# An antibody Fv against a trigger factor C-terminal domain-containing protein

The starting design is an antibody Fv modelled against a largely helical site on a trigger factor C-terminal domain-containing protein from the Parcubacteria group.

Target: MEDVIATYVAELLTKAGIDALPEEFKKDYLQKLRAEVEQRLGIMALGELDEDGLKKFEQIMRENETPDQKMLLEFFNKEIPDFEAKVKKTLAQFSEEFLSSAAKLMDLKKAE

Starting design: VH: QVQLVQSGAEVKKPGASVKVSCKASGYTFTDYYIQWVRQAPGQGLEWMGEINPEFGSTEYTENFKDRVTMTRDTSTSTVYMELSSLRSEDTAVYYCARDLKKSIFFLALGVWGQGTLVTVSS VL: DIQMTQSPSSLSASVGDRVTITCGASENIYRYLNWYQQKPGKAPKLLIYGASILKDGVPSRFSGSGSGTDFTLTISSLQPEDFATYYCQNNLNFGLTFGQGTKVEIK

Modelled complex:
């Protein structure tokens, strides 16, 4: 049940003030936001792998129908220099973009 | 075994509506979005939209948003796609599809229904 | 919307031939490209995702390459069961757009 991305996304929604939504809509929105974060991390990670690392990644994906998060994190840590720092930078950039967009929505609702 | 089974072929007149069903089995129905894709005779694939079966929330492409409604019934693990104000150019095979869920990186439509032919003729 | 353009629209080839199909995206989609195979009267079947990752059960004669805007599907030695139409699909965020298809016919 421990899921670093799920924790990050939940905290981000709290910072944006969106956690007051009905539980059903909040959970659906979490799923979509998680997918965007995962794609952003995927773009970074696959872009940082060299040719040999990419071939290893492709093999892992072919051999594992549902590779778990720990397996992939260990792989990227091994194959990508300064991977943890690059994750942190990517998430910081995503947070800034998301919170800016959320702030605009909150300003619009205040106009009532 | 993961499977999507669709309702049978339909013949409709212009202006009518059609409702296609897609029954899921072999997995937890509410864990995956269902995509709808159509293919006119001799043509390519056109994505129409998606539904989240857990909450019933939907997204439609601009081309279909005014005419399509996607719903689901969690008790029967079934999604529905209804297309209204049918035209002859809506004649196509309609597919439901589910992703592979490779958890971190990619939406890839790994499971497809068998397709439902909808023919619109006067 | 991101537009996907396949080339060629059709080709004729013999069993054993090497076949190459290309797919161009109107903007950078990184590696978020899928390849599907479709035989007449059948639903599409996923072959490759993430530009180059073979789906389970897909023969190793299929391979994908590319990133950014230019992608390639290769069949190293065409087999009788490979005569089909092939589609690429953008999978970056929204707008799951397909290429127009490439029909591979037996010569």
């Amino acid at each position: 049940m421990e899921d670093v991305i799920a924790t990050y996304v939940a905290e981000l929604l709290t910072k944006a003030g969106i956690d007051a939504l009905p539980e059903e809509f909040k959970k659906d929105y979490l799923q979509k936001l998680r997918a965007e974060v995962e794609q952003r991390l995927g773009i970074m990670a696959l872009g940082e792998l060299d040719e040999d690392g990419l071939k290893k990644f492709e093999q892992i994906m072919r051999e594992n129908e549902t590779p778990d998060q720990k397996m992939l994190l260990e792989f990227f840590n091994k194959e990508i220099p300064d991977f943890e720092a690059k994750v942190k930078k990517t998430l910081a950039q995503f947070s800034e973009e998301f919170l800016s967009s959320a702030a605009k929505l909150m300003d619009l609702k205040k106009a009532e | 075994q993961v499977q999507l089974v669709q309702s049978g072929a339909e013949v409709k007149k212009p202006g009518a509506s059609v409702k296609v069903s897609c029954k899921a089995s072999g997995y937890t129905f509410t864990d995956y979005y269902i995509q709808w894709v159509r293919q006119a005779p001799g043509q390519g694939l056109e994505w129409m939209g998606e539904i989240n079966p857990e909450f019933g929330s939907t997204e439609y492409t601009e081309n279909f948003k005014d005419r399509v409604t996607m719903t689901r019934d969690t008790s029967t693990s079934t999604v529905y796609m209804e297309l209204s104000s049918l035209r002859s150019e809506d004649t196509a095979v309609y597919y439901c599809a589910r992703d592979l869920k490779k958890s971190i990186f990619f939406l890839a439509l790994g499971v497809w229904g068998q397709g439902t032919l909808v023919t619109v003729s006067s | 919307d991101i537009q996907m353009t396949q080339s060629p629209s059709s080709l004729s080839a013999s069993v054993g031939d090497r076949v190459t199909i290309t797919c161009g995206a109107s903007e950078n989609i990184y590696r978020y490209l899928n390849w599907y195979q479709q035989k007449p009267g059948k639903a599409p079947k996923l072959l490759i995702y993430g530009a180059s990752i073979l789906k389970d059960g897909v023969p190793s004669r299929f391979s994908g390459s590319g990133s950014g805007t230019d992608f390639t599907l290769t069949i190293s030695s065409l087999q009788p069961e490979d005569f089909a139409t092939y589609y690429c699909q953008n999978n970056l965020n929204f707008g799951l757009t397909f290429g127009q298809g490439t029909k591979v016919e037996i010569k």

Numbering is sequential along each chain. Antibody residues are marked VH or VL, and unmarked residues belong to the target. All structures and binding outcomes here come from computation, not experiment.

VH CDR-H2 hydrogen-bonds to Asp28 and Gln31, while CDR-H3 reaches a hydrophobic pocket formed by Gly42, Phe57 and Phe76. VL spans Gln39, Ile43 and Glu58. Each round alters the current lead, initially the starting design.

## The CDR-H3 tip and its surroundings

Do lysine in place of VH Phe105, which sits in the pocket, and phenylalanine in place of VL Leu92, which touches Gln39, damage binding? They do: predicted binding suffers badly, and no reliable pose emerges. Burying a charge is a plausible cause, though the changes are not tested separately.

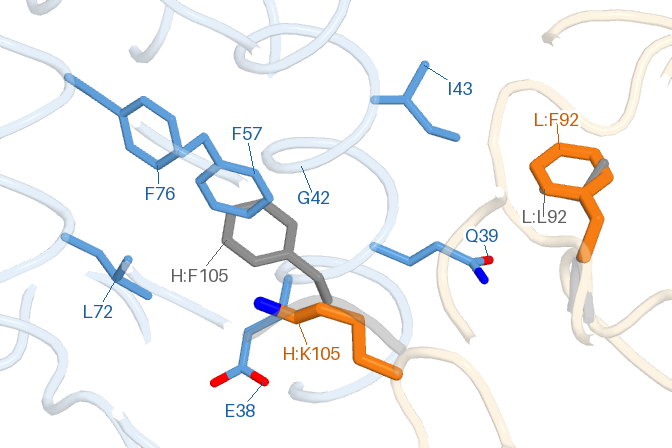
VH Phe105 to lysine and VL Leu92 to phenylalanine near Gln39, Phe57 and Phe76, with old side chains gray, new ones orange and target residues blue. Throughout, dashed lines are the polar contacts of just the one model drawn; only those that persist from model to model count as bonds in the text.

Is valine in place of VH Ser103, which grazes Glu38, expected to raise or lower affinity? Neither, and the lead stays. Valine meets Pro67 while VL Ile53 loses Phe57, perhaps an even trade.

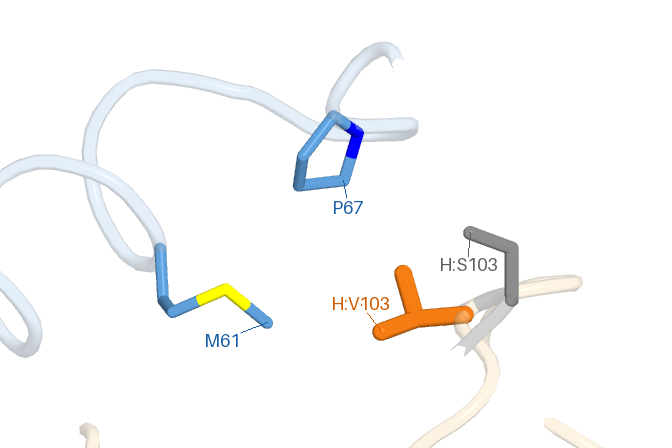
VH Ser103 to valine, with Met61 and Pro67.

## Around the Asp28–Gln39 helix

VH Tyr33 hydrogen-bonds to Asp28 and rests on Lys32, and the backbone of VL Asn91 bonds to Gln39. How do tryptophan in place of Tyr33 and threonine in place of Asn91 affect recognition? Predicted recognition improves, and both are carried forward. Tryptophan only brushes Gln31 and Ala35, threonine keeps the backbone bond, and VH Phe55 gains Gln31. These contacts do not reveal which change helps.

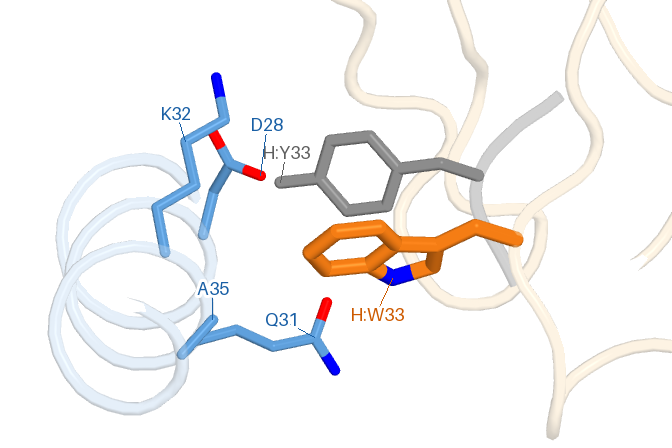
VH Tyr33 to tryptophan, with Asp28, Gln31, Lys32 and Ala35.

Does tyrosine in place of VH Phe55, which lies against Lys27 and Gln31, harm binding? It does, severely, in the prediction. The complex has no convincing pose, suggesting that this spot accommodates an added hydroxyl poorly.

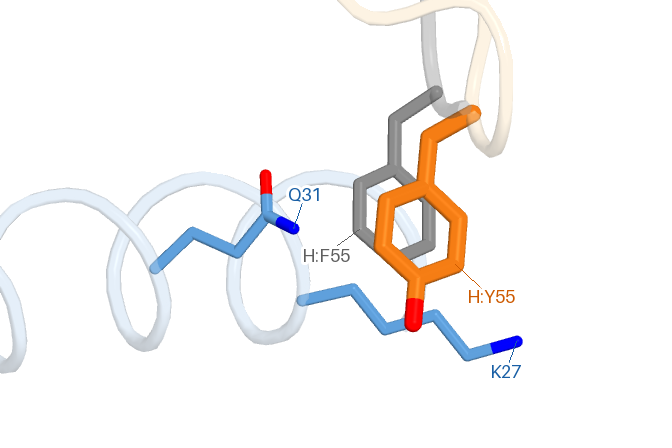
VH Phe55 to tyrosine, with Lys27 and Gln31.

VL Tyr49, in the framework, skims Met61, and VL Phe94 covers Ala35, Glu36 and Gln39. Should glycine in place of Tyr49 and isoleucine in place of Phe94 raise or lower affinity? Expected affinity falls sharply. Neither new residue holds a consistent contact, and VL Thr91 loses its bond to Gln39. Removing two rings probably costs supporting surface.

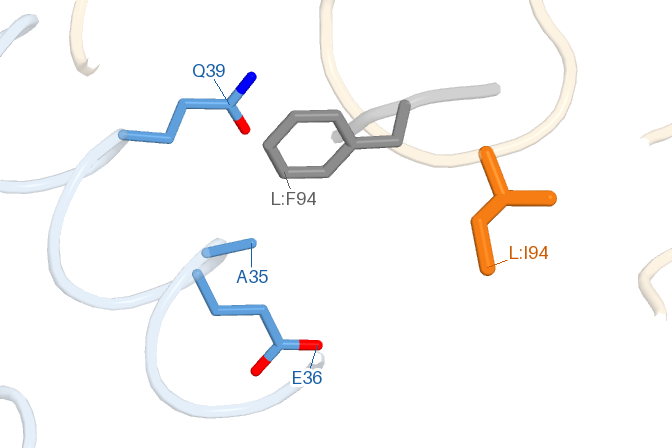
VL Phe94 to isoleucine, with Ala35, Glu36 and Gln39.

What does phenylalanine in place of VH Ile104, which leans on Glu38, do to recognition? Predicted recognition improves, making this the current lead. The ring reaches Ala35 and the backbone bonds to Glu38. VH Phe55 trades Gln31 for Glu24, and VL Ile53 loses Phe57. The larger side chain may seat the loop better against the helix.

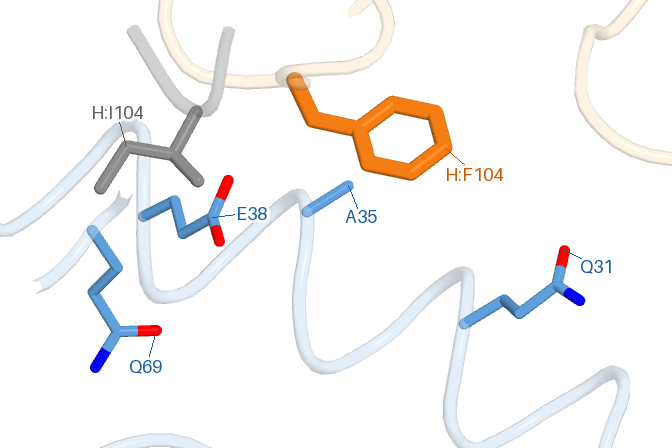
VH Ile104 to phenylalanine, with Gln31, Ala35 and Glu38.

VL Leu92 now only grazes Gln39 and Ile43. Do phenylalanine in place of Leu92 and proline in place of VH Phe104, with its Ala35 and Glu38 contacts, damage binding? Yes, modelled binding weakens. VL Phe92 settles on Ile43, and proline touches Glu38 but loses the backbone bond and Ala35. Those losses may be responsible, although neither change is isolated.

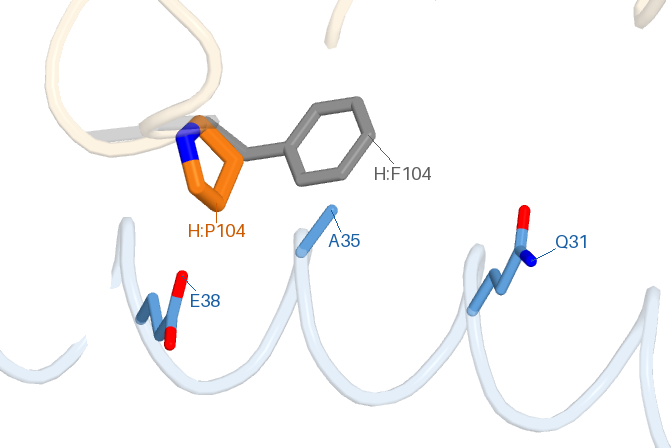
VH Phe104 to proline, with Gln31, Ala35 and Glu38.

Is tyrosine in place of VH Ser57, a hydrogen-bond partner of Asp28, likely to enhance or reduce affinity? It is predicted to reduce it greatly. The ring lies against Asp28 without the bond, apparently a poor substitute for a small hydroxyl beside a carboxylate.

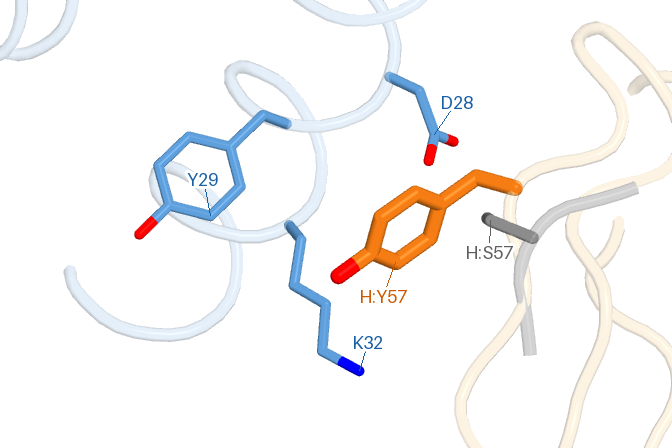
VH Ser57 to tyrosine, with Asp28, Tyr29 and Lys32.

## The VL contacts and the CDR-H2 edge

VL Tyr32 rests on Gln39 and Ile43 and bonds to the Gln39 backbone. How does phenylalanine in its place affect recognition? Computed recognition suffers. The ring keeps both packing partners, but the bond disappears and VH Phe55 loses Glu24. The hydroxyl seems to be a useful anchor.

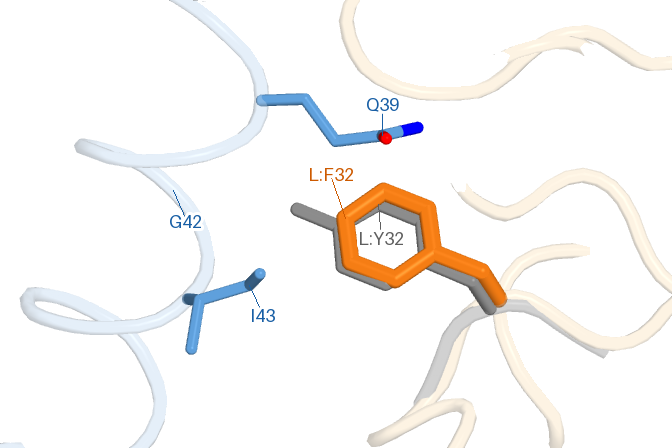
VL Tyr32 to phenylalanine, with Gln39, Gly42 and Ile43.

Does asparagine in place of VL Ser52, which hydrogen-bonds to Glu58, hurt binding? It does: predicted binding drops steeply. Asparagine keeps the bond and adds packing against Glu58, so the contacts do not explain the decline.

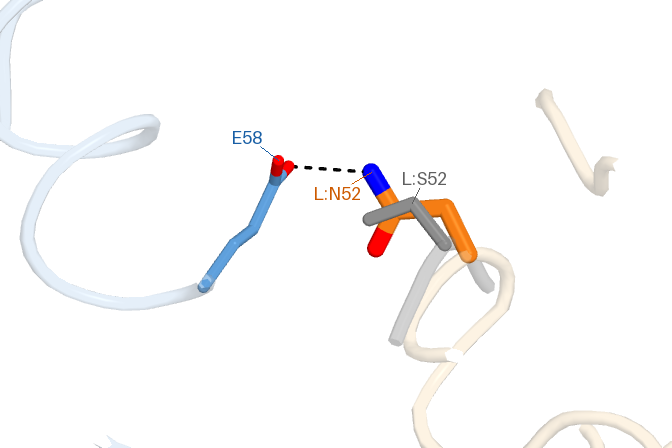
VL Ser52 to asparagine, with Glu58.

Would histidine in place of VH Phe55, now spanning Glu24, Lys27 and Asp28, strengthen or weaken affinity? Expected affinity is much weaker. Histidine loses Glu24, although VH Ser57 gains packing on Asp28. Together with the tyrosine result, this suggests that the position prefers a nonpolar ring.

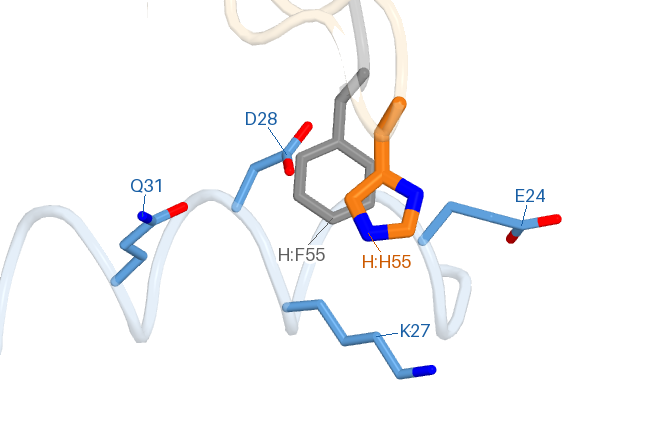
VH Phe55 to histidine, with Glu24, Lys27, Asp28 and Gln31.

VL Arg31 touches Leu46 and forms a salt bridge with Glu58. What does lysine in its place mean for recognition? Predicted recognition declines. Lysine meets Leu54 and loses both earlier contacts, while VH Phe104 gains packing on Glu38. Arginine's reach and broad charged tip probably matter beyond charge alone.

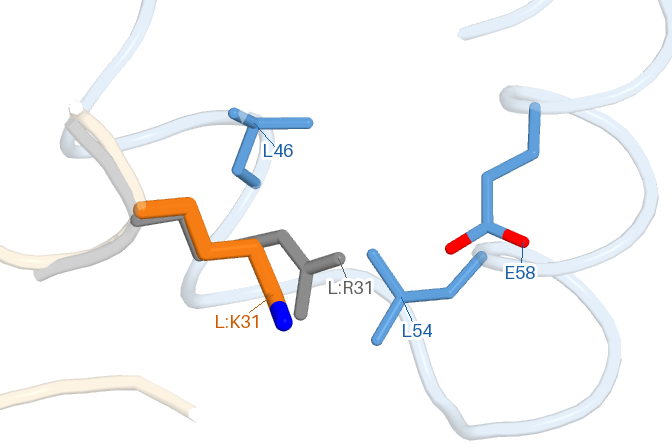
VL Arg31 to lysine, with Leu46, Leu54 and Glu58.

## CDR-H3 and the hydrophobic face

VH Glu54 bonds to Gln31, and VH Phe106 contacts Leu46, Phe57 and Met61. Do isoleucine in place of Glu54 and glutamate in place of Phe106 damage binding? They do, heavily, and the modelled pose changes. Isoleucine lands on Gly42, Ile43 and Leu46, while glutamate meets the target's Ser101, Lys104 and Leu105. Reversing the polarity of both positions likely mismatches the original site.

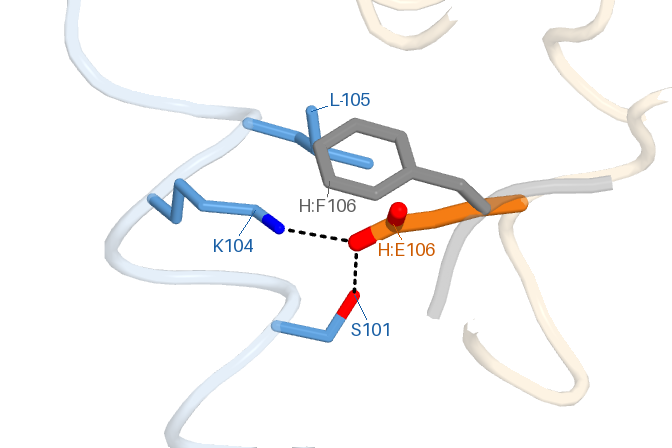
VH Phe106 to glutamate, with the old binder laid onto the new pose beside target Ser101, Lys104 and Leu105.

Are leucine in place of VH Phe105, in the pocket, and valine in place of VL Tyr49, at the edge of Met61, expected to raise or lower affinity? To lower it. Leucine keeps Phe57 and Phe76 and exchanges Gly42 for Leu72, while valine makes no lasting contact. VH Lys101 also leaves Met61, Asn64 and Glu65 for Thr66. Leucine may fill the pocket less well, but either change could contribute.

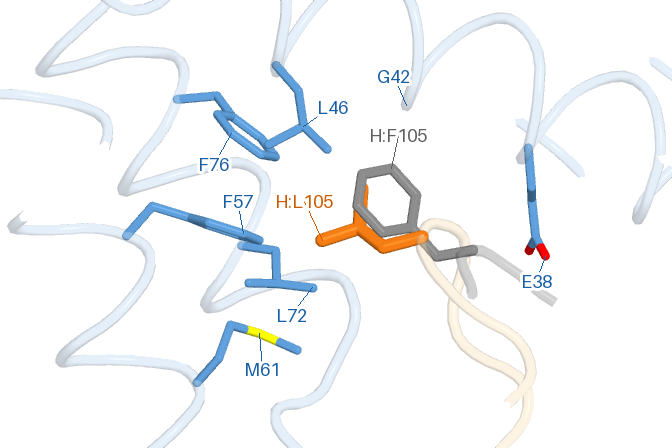
VH Phe105 to leucine, with Gly42, Phe57, Leu72 and Phe76.

VH Ser103 skims Glu38, and VH Phe104 holds Ala35 and Glu38. How do lysine in place of Ser103 and tyrosine in place of Phe104 affect recognition? Modelled recognition worsens. Lysine brushes Gln69, tyrosine moves to Leu72 without the Glu38 bond, and VH Phe55 loses Glu24. Together, the changes may unseat the loop.

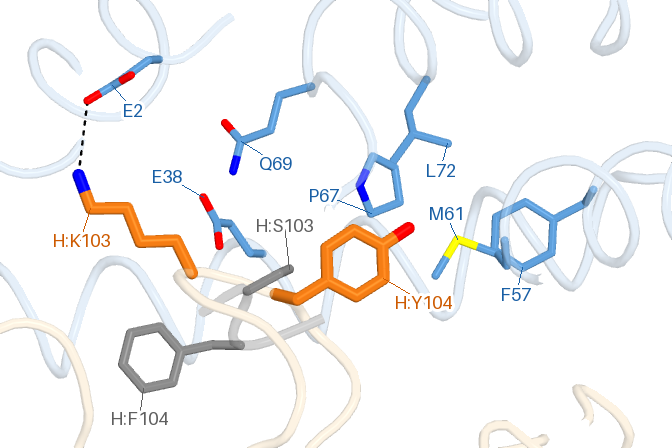
VH Ser103 to lysine and VH Phe104 to tyrosine, with Glu38, Gln69 and Leu72.

Does leucine in place of VH Lys102, which has no stable target contact in the current lead, damage binding? It doesn't: predicted binding improves, and the change is kept. Leucine only grazes Glu38 and Glu65, but VH Phe104 gains Leu41 and Gly42, and VH Trp33 rests on Gln31. VH Lys101 gives up Met61, Asn64 and Glu65. The benefit probably comes indirectly, through loop rearrangement.

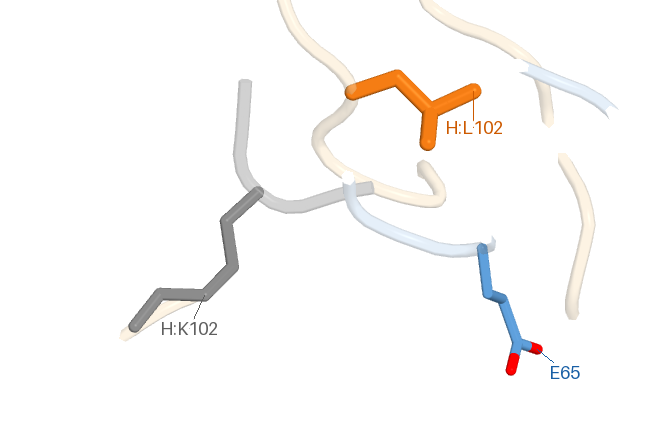
VH Lys102 to leucine, with the old binder laid onto the new pose beside Glu65.

## The whole interface

The best design combines VH Trp33, Leu102 and Phe104 with VL Thr91. Its predicted binding is far better than the starting design's, with a confidently modelled interface.

Final design: VH: QVQLVQSGAEVKKPGASVKVSCKASGYTFTDYWIQWVRQAPGQGLEWMGEINPEFGSTEYTENFKDRVTMTRDTSTSTVYMELSSLRSEDTAVYYCARDLKLSFFFLALGVWGQGTLVTVSS VL: DIQMTQSPSSLSASVGDRVTITCGASENIYRYLNWYQQKPGKAPKLLIYGASILKDGVPSRFSGSGSGTDFTLTISSLQPEDFATYYCQNTLNFGLTFGQGTKVEIK

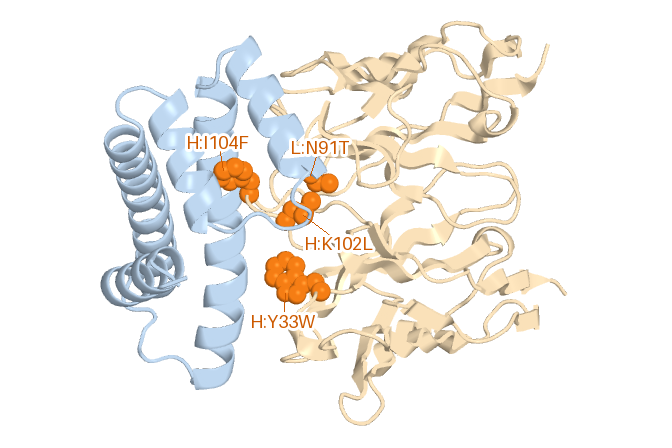
The final complex, with the target pale blue, the binder pale orange and side chains that differ from the start as orange spheres.

The predictions favor a phenylalanine-rich CDR-H3 tip. In the final model, VH Phe104 occupies the pocket at Leu41, Gly42, Phe57 and Phe76, while VH Phe105 has moved to Ala35 and VH Phe106 touches Leu46. Just before the tip, VH position 102 fares better with leucine than lysine.

Around this core, they favor phenylalanine at VH 55 and specific polar partners: VH Ser57 for Asp28, VL Arg31 and Ser52 for Glu58, and VL Tyr32 for the Gln39 backbone. VL Thr91 and Asn93 also hold Gln39 through their backbones, with VL Phe94 alongside.

They argue against enlarging either serine, making VH 55 more polar, removing the VL Tyr32 hydroxyl or replacing VL Arg31 with lysine. Charging the CDR-H3 phenylalanines or shrinking the interface rings also looks unfavorable, though that evidence comes only from paired changes.